Scientist: The target is a phosphotyrosine protein phosphatase I domain-containing protein from unclassified Betaproteobacteria.

Target sequence: MPYKRKAHVLFVGSGDVCRALLAAAFANSIGAAWMEARAAALHDAPLAPEPSCALAGIDLPDQTLHRLDQANIAWADLIVTLDEAADSACPALPATVQKRCYPFPQPENSAGLRRVRAAIKQRVEGMIGGMQMMS

Starting minibinder: MSLIEKLLKNKMTPEDFRDAFRLWKKIYGLKDMSEEQLVEMLKESLKNKGIDVSDEELRYLLFSD

The two are predicted to dock like this:
């Protein structure tokens, strides 16, 4: 008998990790019944001391920032890249792991960040809606 | 309600539906089922949720890319 479990979703961004942190936060809150999500930076990416969303005063839940490494790839059912650079840098994936690119722009200021946050939320809500229809 | 109406009401894309289908198939261990079996199973599941769809419409949404 197959087990009913949450989908494992890895959100990957290059550069500013706020997009990945926002996506995972929305997925783990709004989509808690259907998915468990992790935010990841590229494997070797240098990280800024604070992500731009923290500097802009956007609250995020405490969460671990992961890396796009073999352990997280093995964990994932779906890898969602959030910009073209992350998508291009993604290594070859096992046949069991899906990949989807949903590119979002790097925000230039607080207003841009809030617009990208809203767009990411809407994208994640669409993903959750699909899972609801299958459950 | 038709499947298309449900997608529009929830602001979903065909890709959202297709990605969810592939995840559903993996999570429930259905990877060895034929497309015909999967379409029939999903059509019945959707009908039980009040969502009507023809075989042709469902195949188009699931497999058209």
């Amino acid at each position: 008998m197959p087990y009913k479990r949450k989908a494992h979703v890895l959100f990957v961004g290059s550069g500013d990790v706020c997009r990945a942190l926002l996506a995972a936060a929305f997925a783990n809150s709004i989509g808690a019944a259907w998915m468990e999500a992790r935010a990841a930076a590229l494997h070797d990416a240098p990280l800024a001391p604070e992500p731009s969303c923290a500097l802009a005063g956007i609250d995020l839940p405490d969460q671990t920032l992961h890396r796009l490494d073999q352990a997280n790839i093995a964990w994932a059912d779906l890898i969602v890249t959030l910009d073209e650079a992350a998508d291009s840098a993604c290594p070859a994936l096992p046949a069991t792991v899906q990949k989807r690119c949903y590119p979002f722009p790097q925000p230039e200021n607080s207003a841009g960040l809030r617009r990208v946050r809203a767009a990411i939320k809407q994208r994640v809500e669409g993903m959750i809606g699909g899972m609801q229809m299958m459950s | 309600m038709s499947l298309i109406e449900k997608l529009l009401k929830n602001k979903m894309t065909p890709e959202d539906f297709r990605d969810a289908f592939r995840l559903w198939k993996k999570i429930y261990g259905l990877k060895d089922m034929s497309e015909e079996q999967l379409v029939e199973m999903l059509k019945e599941s959707l009908k039980n949720k009040g969502i009507d769809v023809s075989d042709e419409e469902l195949r188009y949404l699931l497999f058209s890319d």

Colleague: All structures and binding effects here come from computational prediction, not laboratory measurement.

Scientist: What do K26Q and I27D do together in the binder's second helix?

Colleague: Computed binding goes down. K26 forms a salt bridge with target D77 and a hydrogen bond to the target's T96 backbone, and neutral glutamine keeps neither. I27 rests against target R5 and A7, contacts that aspartate gives up. Either loss could be responsible.

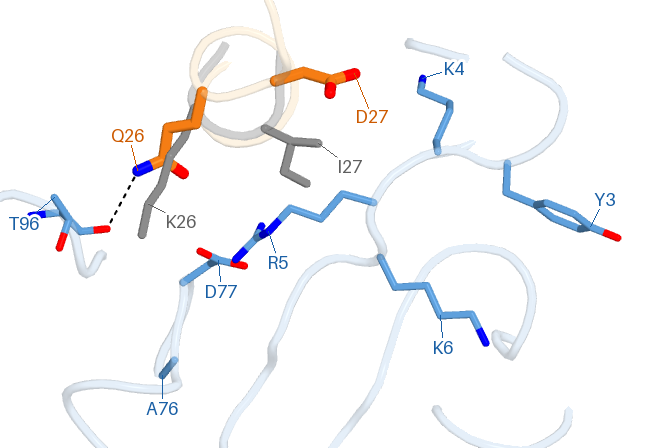
K26Q and I27D near target R5, D77 and T96, with old side chains gray, new ones orange and target residues blue. Dashes in these pictures mark polar contacts in a single prediction; some don't hold up in repeat predictions, and the text doesn't count them.

Scientist: What about A20D, in the same helix?

Colleague: Predicted binding is about the same. Aspartate gains a salt bridge with target R100 and stays against target G130 and M134, though it leaves M131. Meanwhile, binder D16 loses its salt bridge with target R123, so the changes may cancel. The starting design remains the baseline.

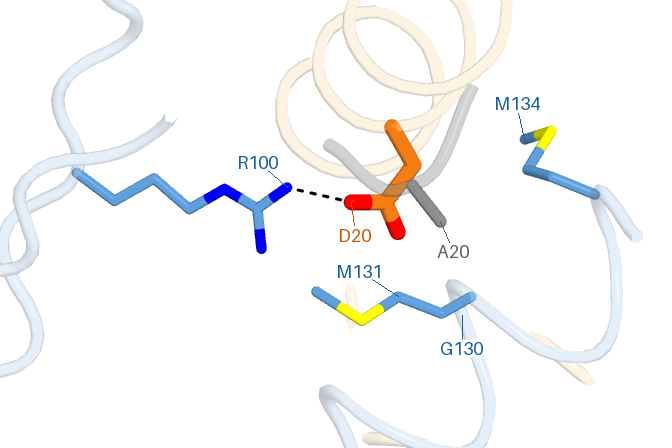
A20D with target R100, G130, M131 and M134.

Scientist: And reversing a nearby charge with E15K?

Colleague: Predicted binding is weaker. Both side chains lie against target R100, but lysine puts a positive charge beside that arginine, and repulsion is the likely cost.

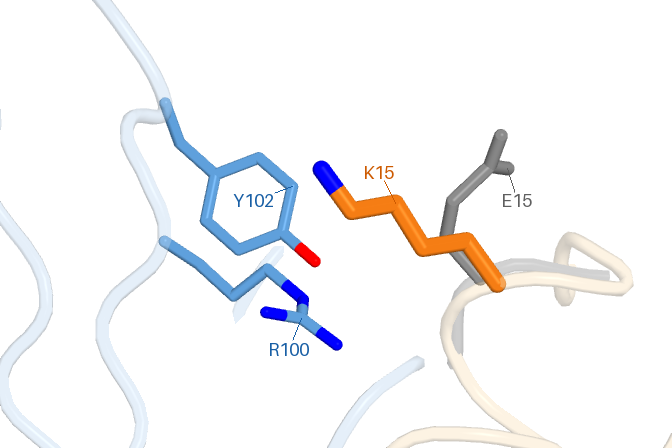
E15K beside target R100 and Y102.

Scientist: How does M12D with D16E fare?

Colleague: Computed binding goes down sharply. M12, in the loop before the second helix, covers target G129, G130 and M133, whereas aspartate hardly reaches them. E16 keeps the salt bridge with target R123 but leaves G126. Losing the methionine's nonpolar cover plausibly hurts, though this trial cannot separate the mutations.

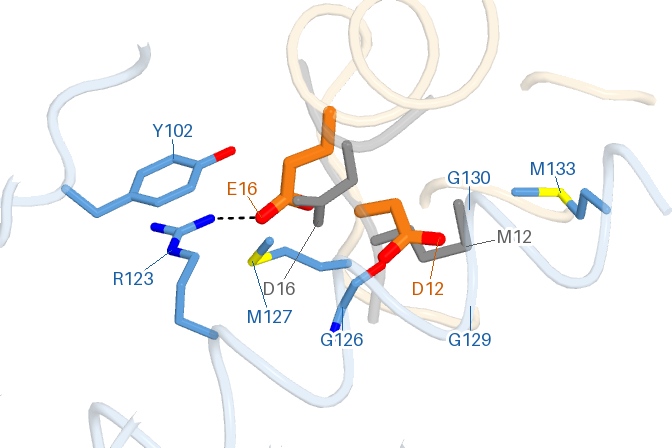
M12D and D16E near target R123, G126, G129, G130 and M133.

Scientist: What happens with L46F in the third helix?

Colleague: Computed binding goes up. Leucine only grazes target M133, while the larger phenylalanine reaches both M133 and M134. Flexible methionine side chains fit well against aromatic rings, which probably explains the gain. L46F enters the baseline.

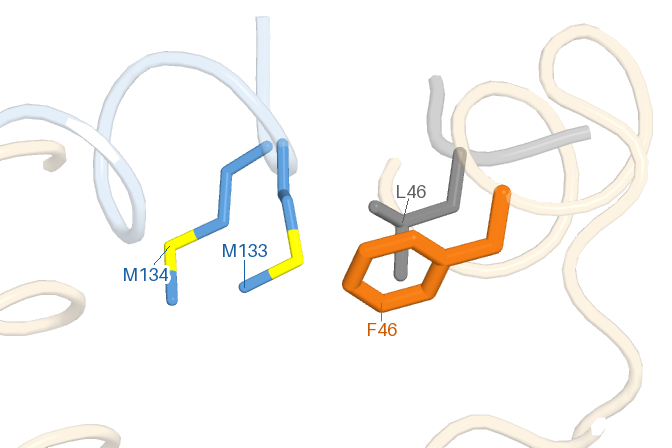
L46F with target M133 and M134.

Scientist: Suppose Y28K is paired with L42D?

Colleague: Predicted binding is much weaker. Y28 lies against target M1, Y3 and K4 and hydrogen-bonds to S135, bridging the two ends of the target chain. Lysine keeps little of that. In the third helix, L42 meets target M134, and aspartate makes almost no contact there. Both replace packing with charge, and either could matter.

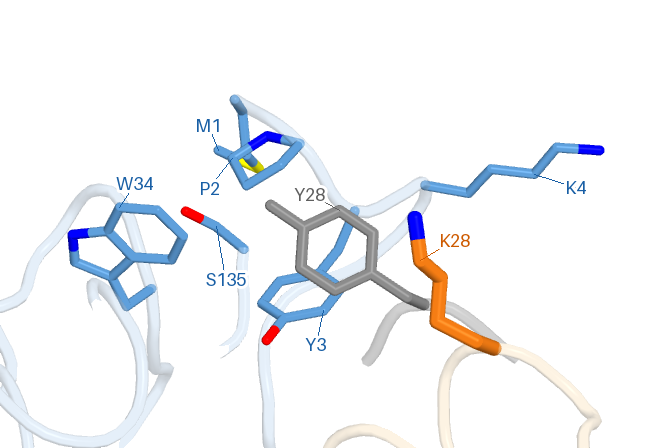
Y28K near target M1, Y3, K4 and S135.

Scientist: Does a different aromatic ring, W24Y, change anything?

Colleague: Computed binding goes down. Tyrosine preserves the contact with target M134 and the hydrogen bond to its backbone, but loses tryptophan's contact with target M1 and its hydrogen bond to S135. The larger ring seems to span this spot better.

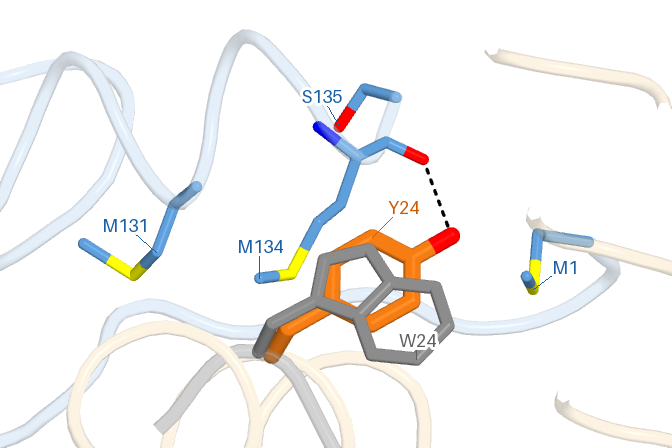
W24Y among target M1, M134 and S135.

Scientist: How about F21Y with K49R?

Colleague: The pair makes predicted binding weaker. Position 21 touches target M134 with either ring. In the third helix, K49 lies along target M133, while arginine hydrogen-bonds to its backbone instead. Binder W24 also loses its hydrogen bond to target S135. These modest shifts don't identify a clear cause.

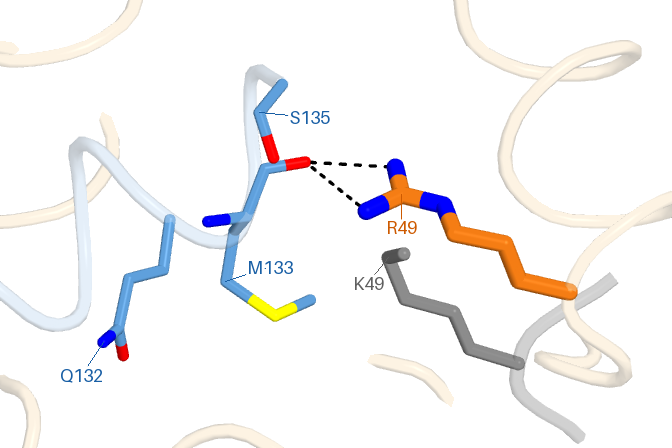
K49R near target Q132, M133 and S135.

Scientist: What comes of D16G and L42Y?

Colleague: Computed binding goes down a long way. In this baseline, D16 forms salt bridges with target R100 and R123 and a hydrogen bond with Y102, all lost with glycine, which can also destabilize a helix. Y42 retains contact with target M134 and adds a hydrogen bond to its backbone. That points toward D16G, without isolating it.

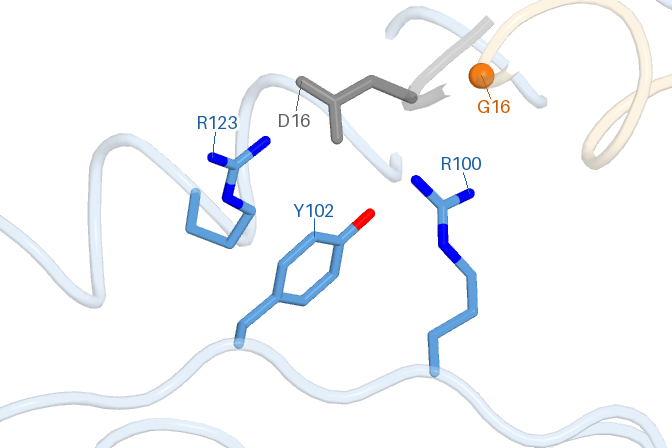
D16G with target R100, Y102 and R123.

Scientist: And D19Q together with A20D?

Colleague: Predicted binding is stronger. D19 has a salt bridge with target R100 and a hydrogen bond to Y102. Glutamine instead lies along the target strand, touching Q98 and hydrogen-bonding to R100 and the K99 backbone. D20 supplies a salt bridge with R100, which alanine cannot. A20D alone made little difference on the earlier baseline, so the pair may work by dividing these jobs. Both are carried forward.

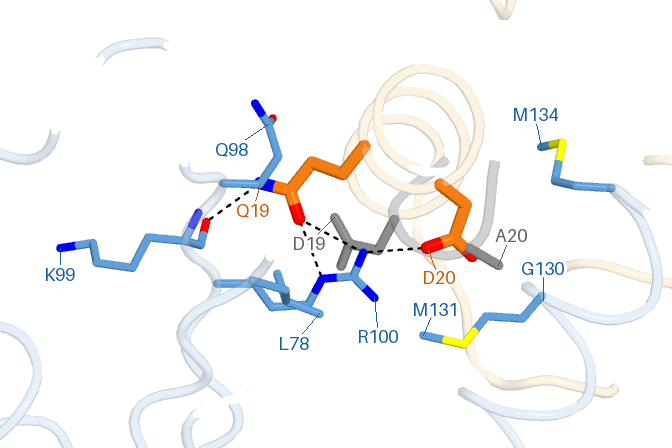
D19Q and A20D near target Q98, K99, R100 and M134.

Scientist: What does Q19W do from there?

Colleague: It makes predicted binding far weaker. Tryptophan adds contact with target L78 and a hydrogen bond to Q98, but forfeits glutamine's hydrogen bonds to target K99 and R100. Binder R22 also comes away from target Q98. Extra bulk apparently cannot replace a well-placed amide.

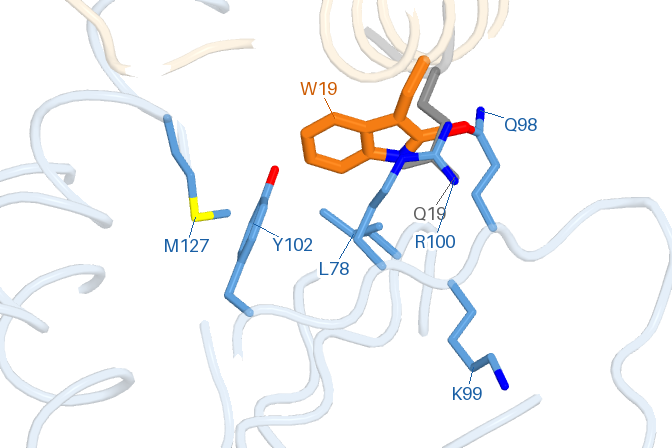
Q19W with target L78, Q98, K99 and R100.

Scientist: How do I27L and S45N turn out?

Colleague: Computed binding goes up. Leucine keeps isoleucine's contacts with target R5 and A7, adds Y3, and forms a backbone-to-backbone hydrogen bond with target K4. In the third helix, serine scarcely reaches the target, whereas the longer asparagine hydrogen-bonds to the target's M134 backbone and touches S135. Either or both could help, and both join the baseline.

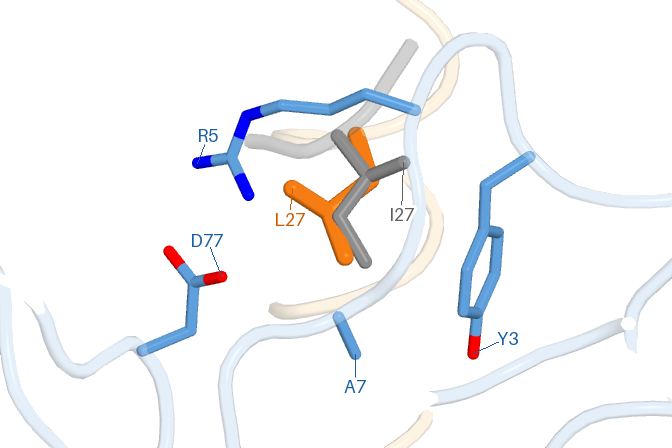
I27L near target Y3, R5 and A7.

Scientist: What about D16E on its own?

Colleague: Predicted binding is weaker. Glutamate still touches target R100 and hydrogen-bonds to Y102, but aspartate's salt bridge with R100 is gone. The charge is unchanged, so the extra carbon probably places it less well.

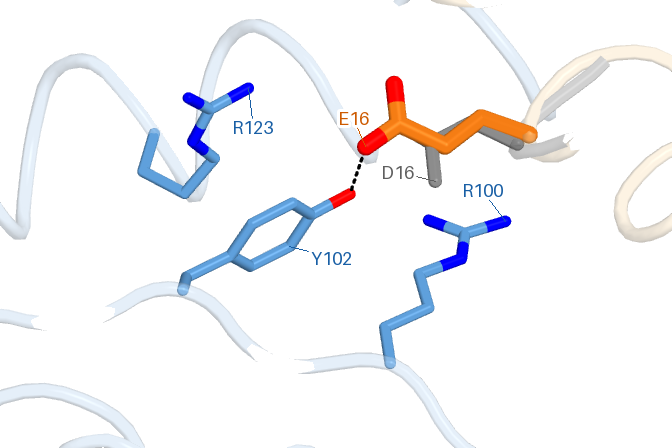
D16E with target R100, Y102 and R123.

Scientist: And D16E combined with Y28D?

Colleague: Computed binding stays about level, and the baseline stands. E16 again lacks the salt bridge, though it gains a backbone hydrogen bond with target R100. D28 keeps tyrosine's contact with target Y3 and hydrogen-bonds to the target backbone at K4 rather than M1. Binder L27 gains a backbone hydrogen bond with target R5. Compared with the previous trial, Y28D appears to offset D16E, perhaps because an acid suits this positively charged stretch.

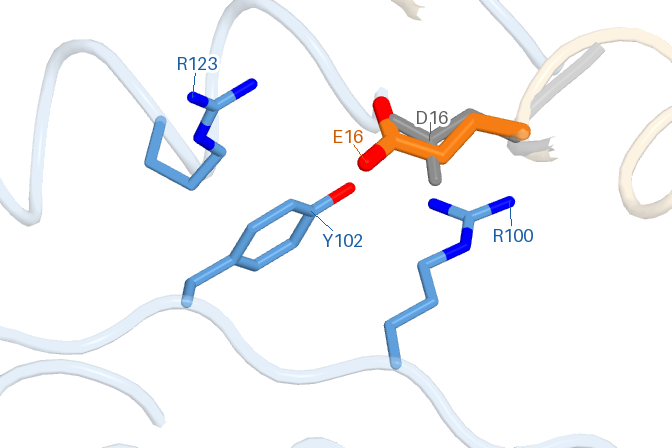
D16E, from the pair with Y28D, near target R100 and Y102.

Scientist: What is the result of D16L with F17H?

Colleague: Predicted binding is much weaker, and the binder cannot be placed reliably, so its new contacts are unknown. Leucine cannot make D16's polar bonds with target R100 and Y102, and histidine is more polar than F17, which rests against target M134. Either change might unsettle the interface.

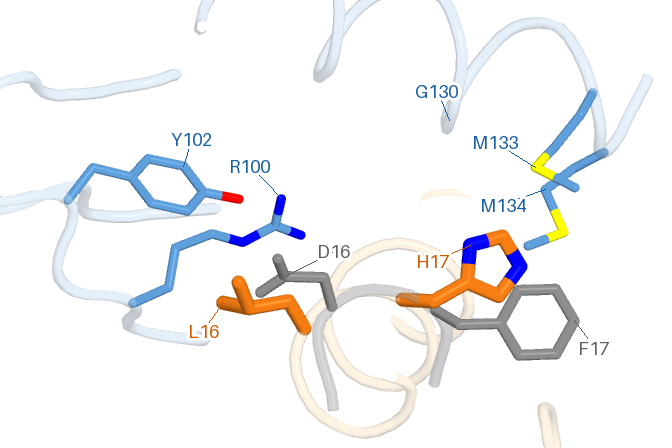
D16L and F17H, laid onto the baseline's pose, near target R100, Y102 and M134.

Scientist: How about D20L and L23I?

Colleague: Computed binding goes down. L20 touches target G130, M131 and M134 but gives up the salt bridge with R100. Position 23 shifts from target D77 to L78 and Q98. The added nonpolar contact may not repay the lost charge pair, although L23I could also contribute.

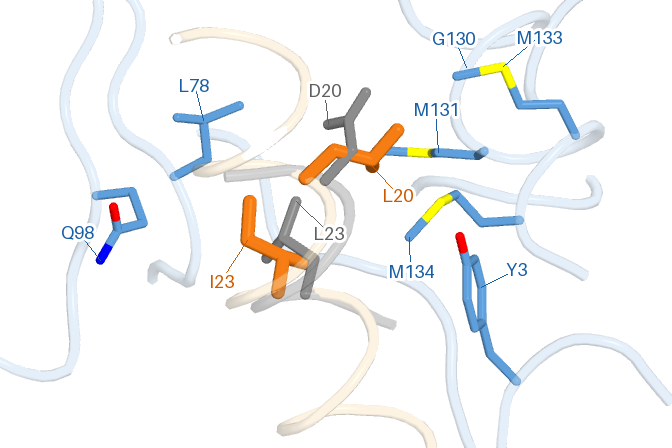
D20L and L23I near target L78, Q98, G130, M131 and M134.

Scientist: And Q19A with N45K?

Colleague: Predicted binding is far weaker. Alanine touches target Q98 but loses glutamine's hydrogen bonds along that strand. Lysine loses asparagine's hydrogen bond to the target's M134 backbone and makes little contact. Both amides disappear together, so their shares are unclear.

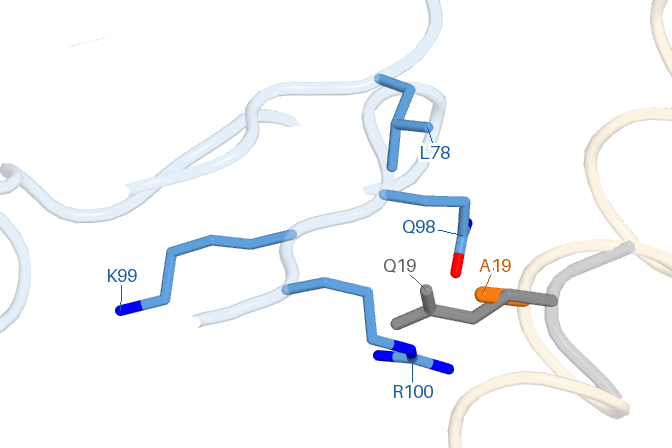
Q19A with target Q98, K99 and R100.

Scientist: Which design is best overall?

Colleague: The one carrying D19Q, A20D, I27L, S45N and L46F. Its predicted binding is much stronger than the starting design's, and its interface is modelled with confidence.

Final sequence: MSLIEKLLKNKMTPEDFRQDFRLWKKLYGLKDMSEEQLVEMLKENFKNKGIDVSDEELRYLLFSD

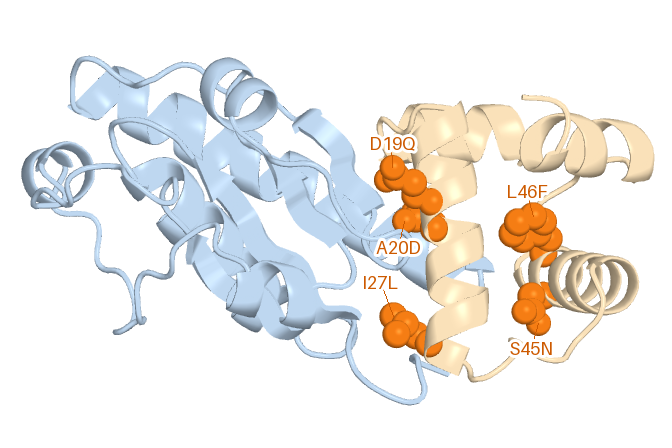
The final complex, with the target pale blue, the binder pale orange and the mutated side chains as orange spheres.

Scientist: So what does this target want from a binder?

Colleague: The predictions favor nonpolar cover around target G130, M133 and M134, supplied by binder M12, F17, F21, W24, L42 and F46. Large rings at 24 and 46 have the clearest support, since each is tested alone.

Around target R100, they favor precisely placed polar groups: short acids at binder 16 and 20, and glutamine at 19 to hydrogen-bond along the strand. Elsewhere, the favored design has binder K26 paired with target D77, L27 against target Y3, R5 and A7, and N45 bonded to the target's M134 backbone, although the evidence for these comes from paired mutations. Binder position 28 appears to accept aspartate as well as tyrosine.

The predictions argue against a positive charge at binder 15 beside target R100, a bulky ring at 19, and a lone switch to glutamate at 16. Less certainly, they discourage removing the acid at 16 or putting charged residues against the target's methionines at binder 12 and 42.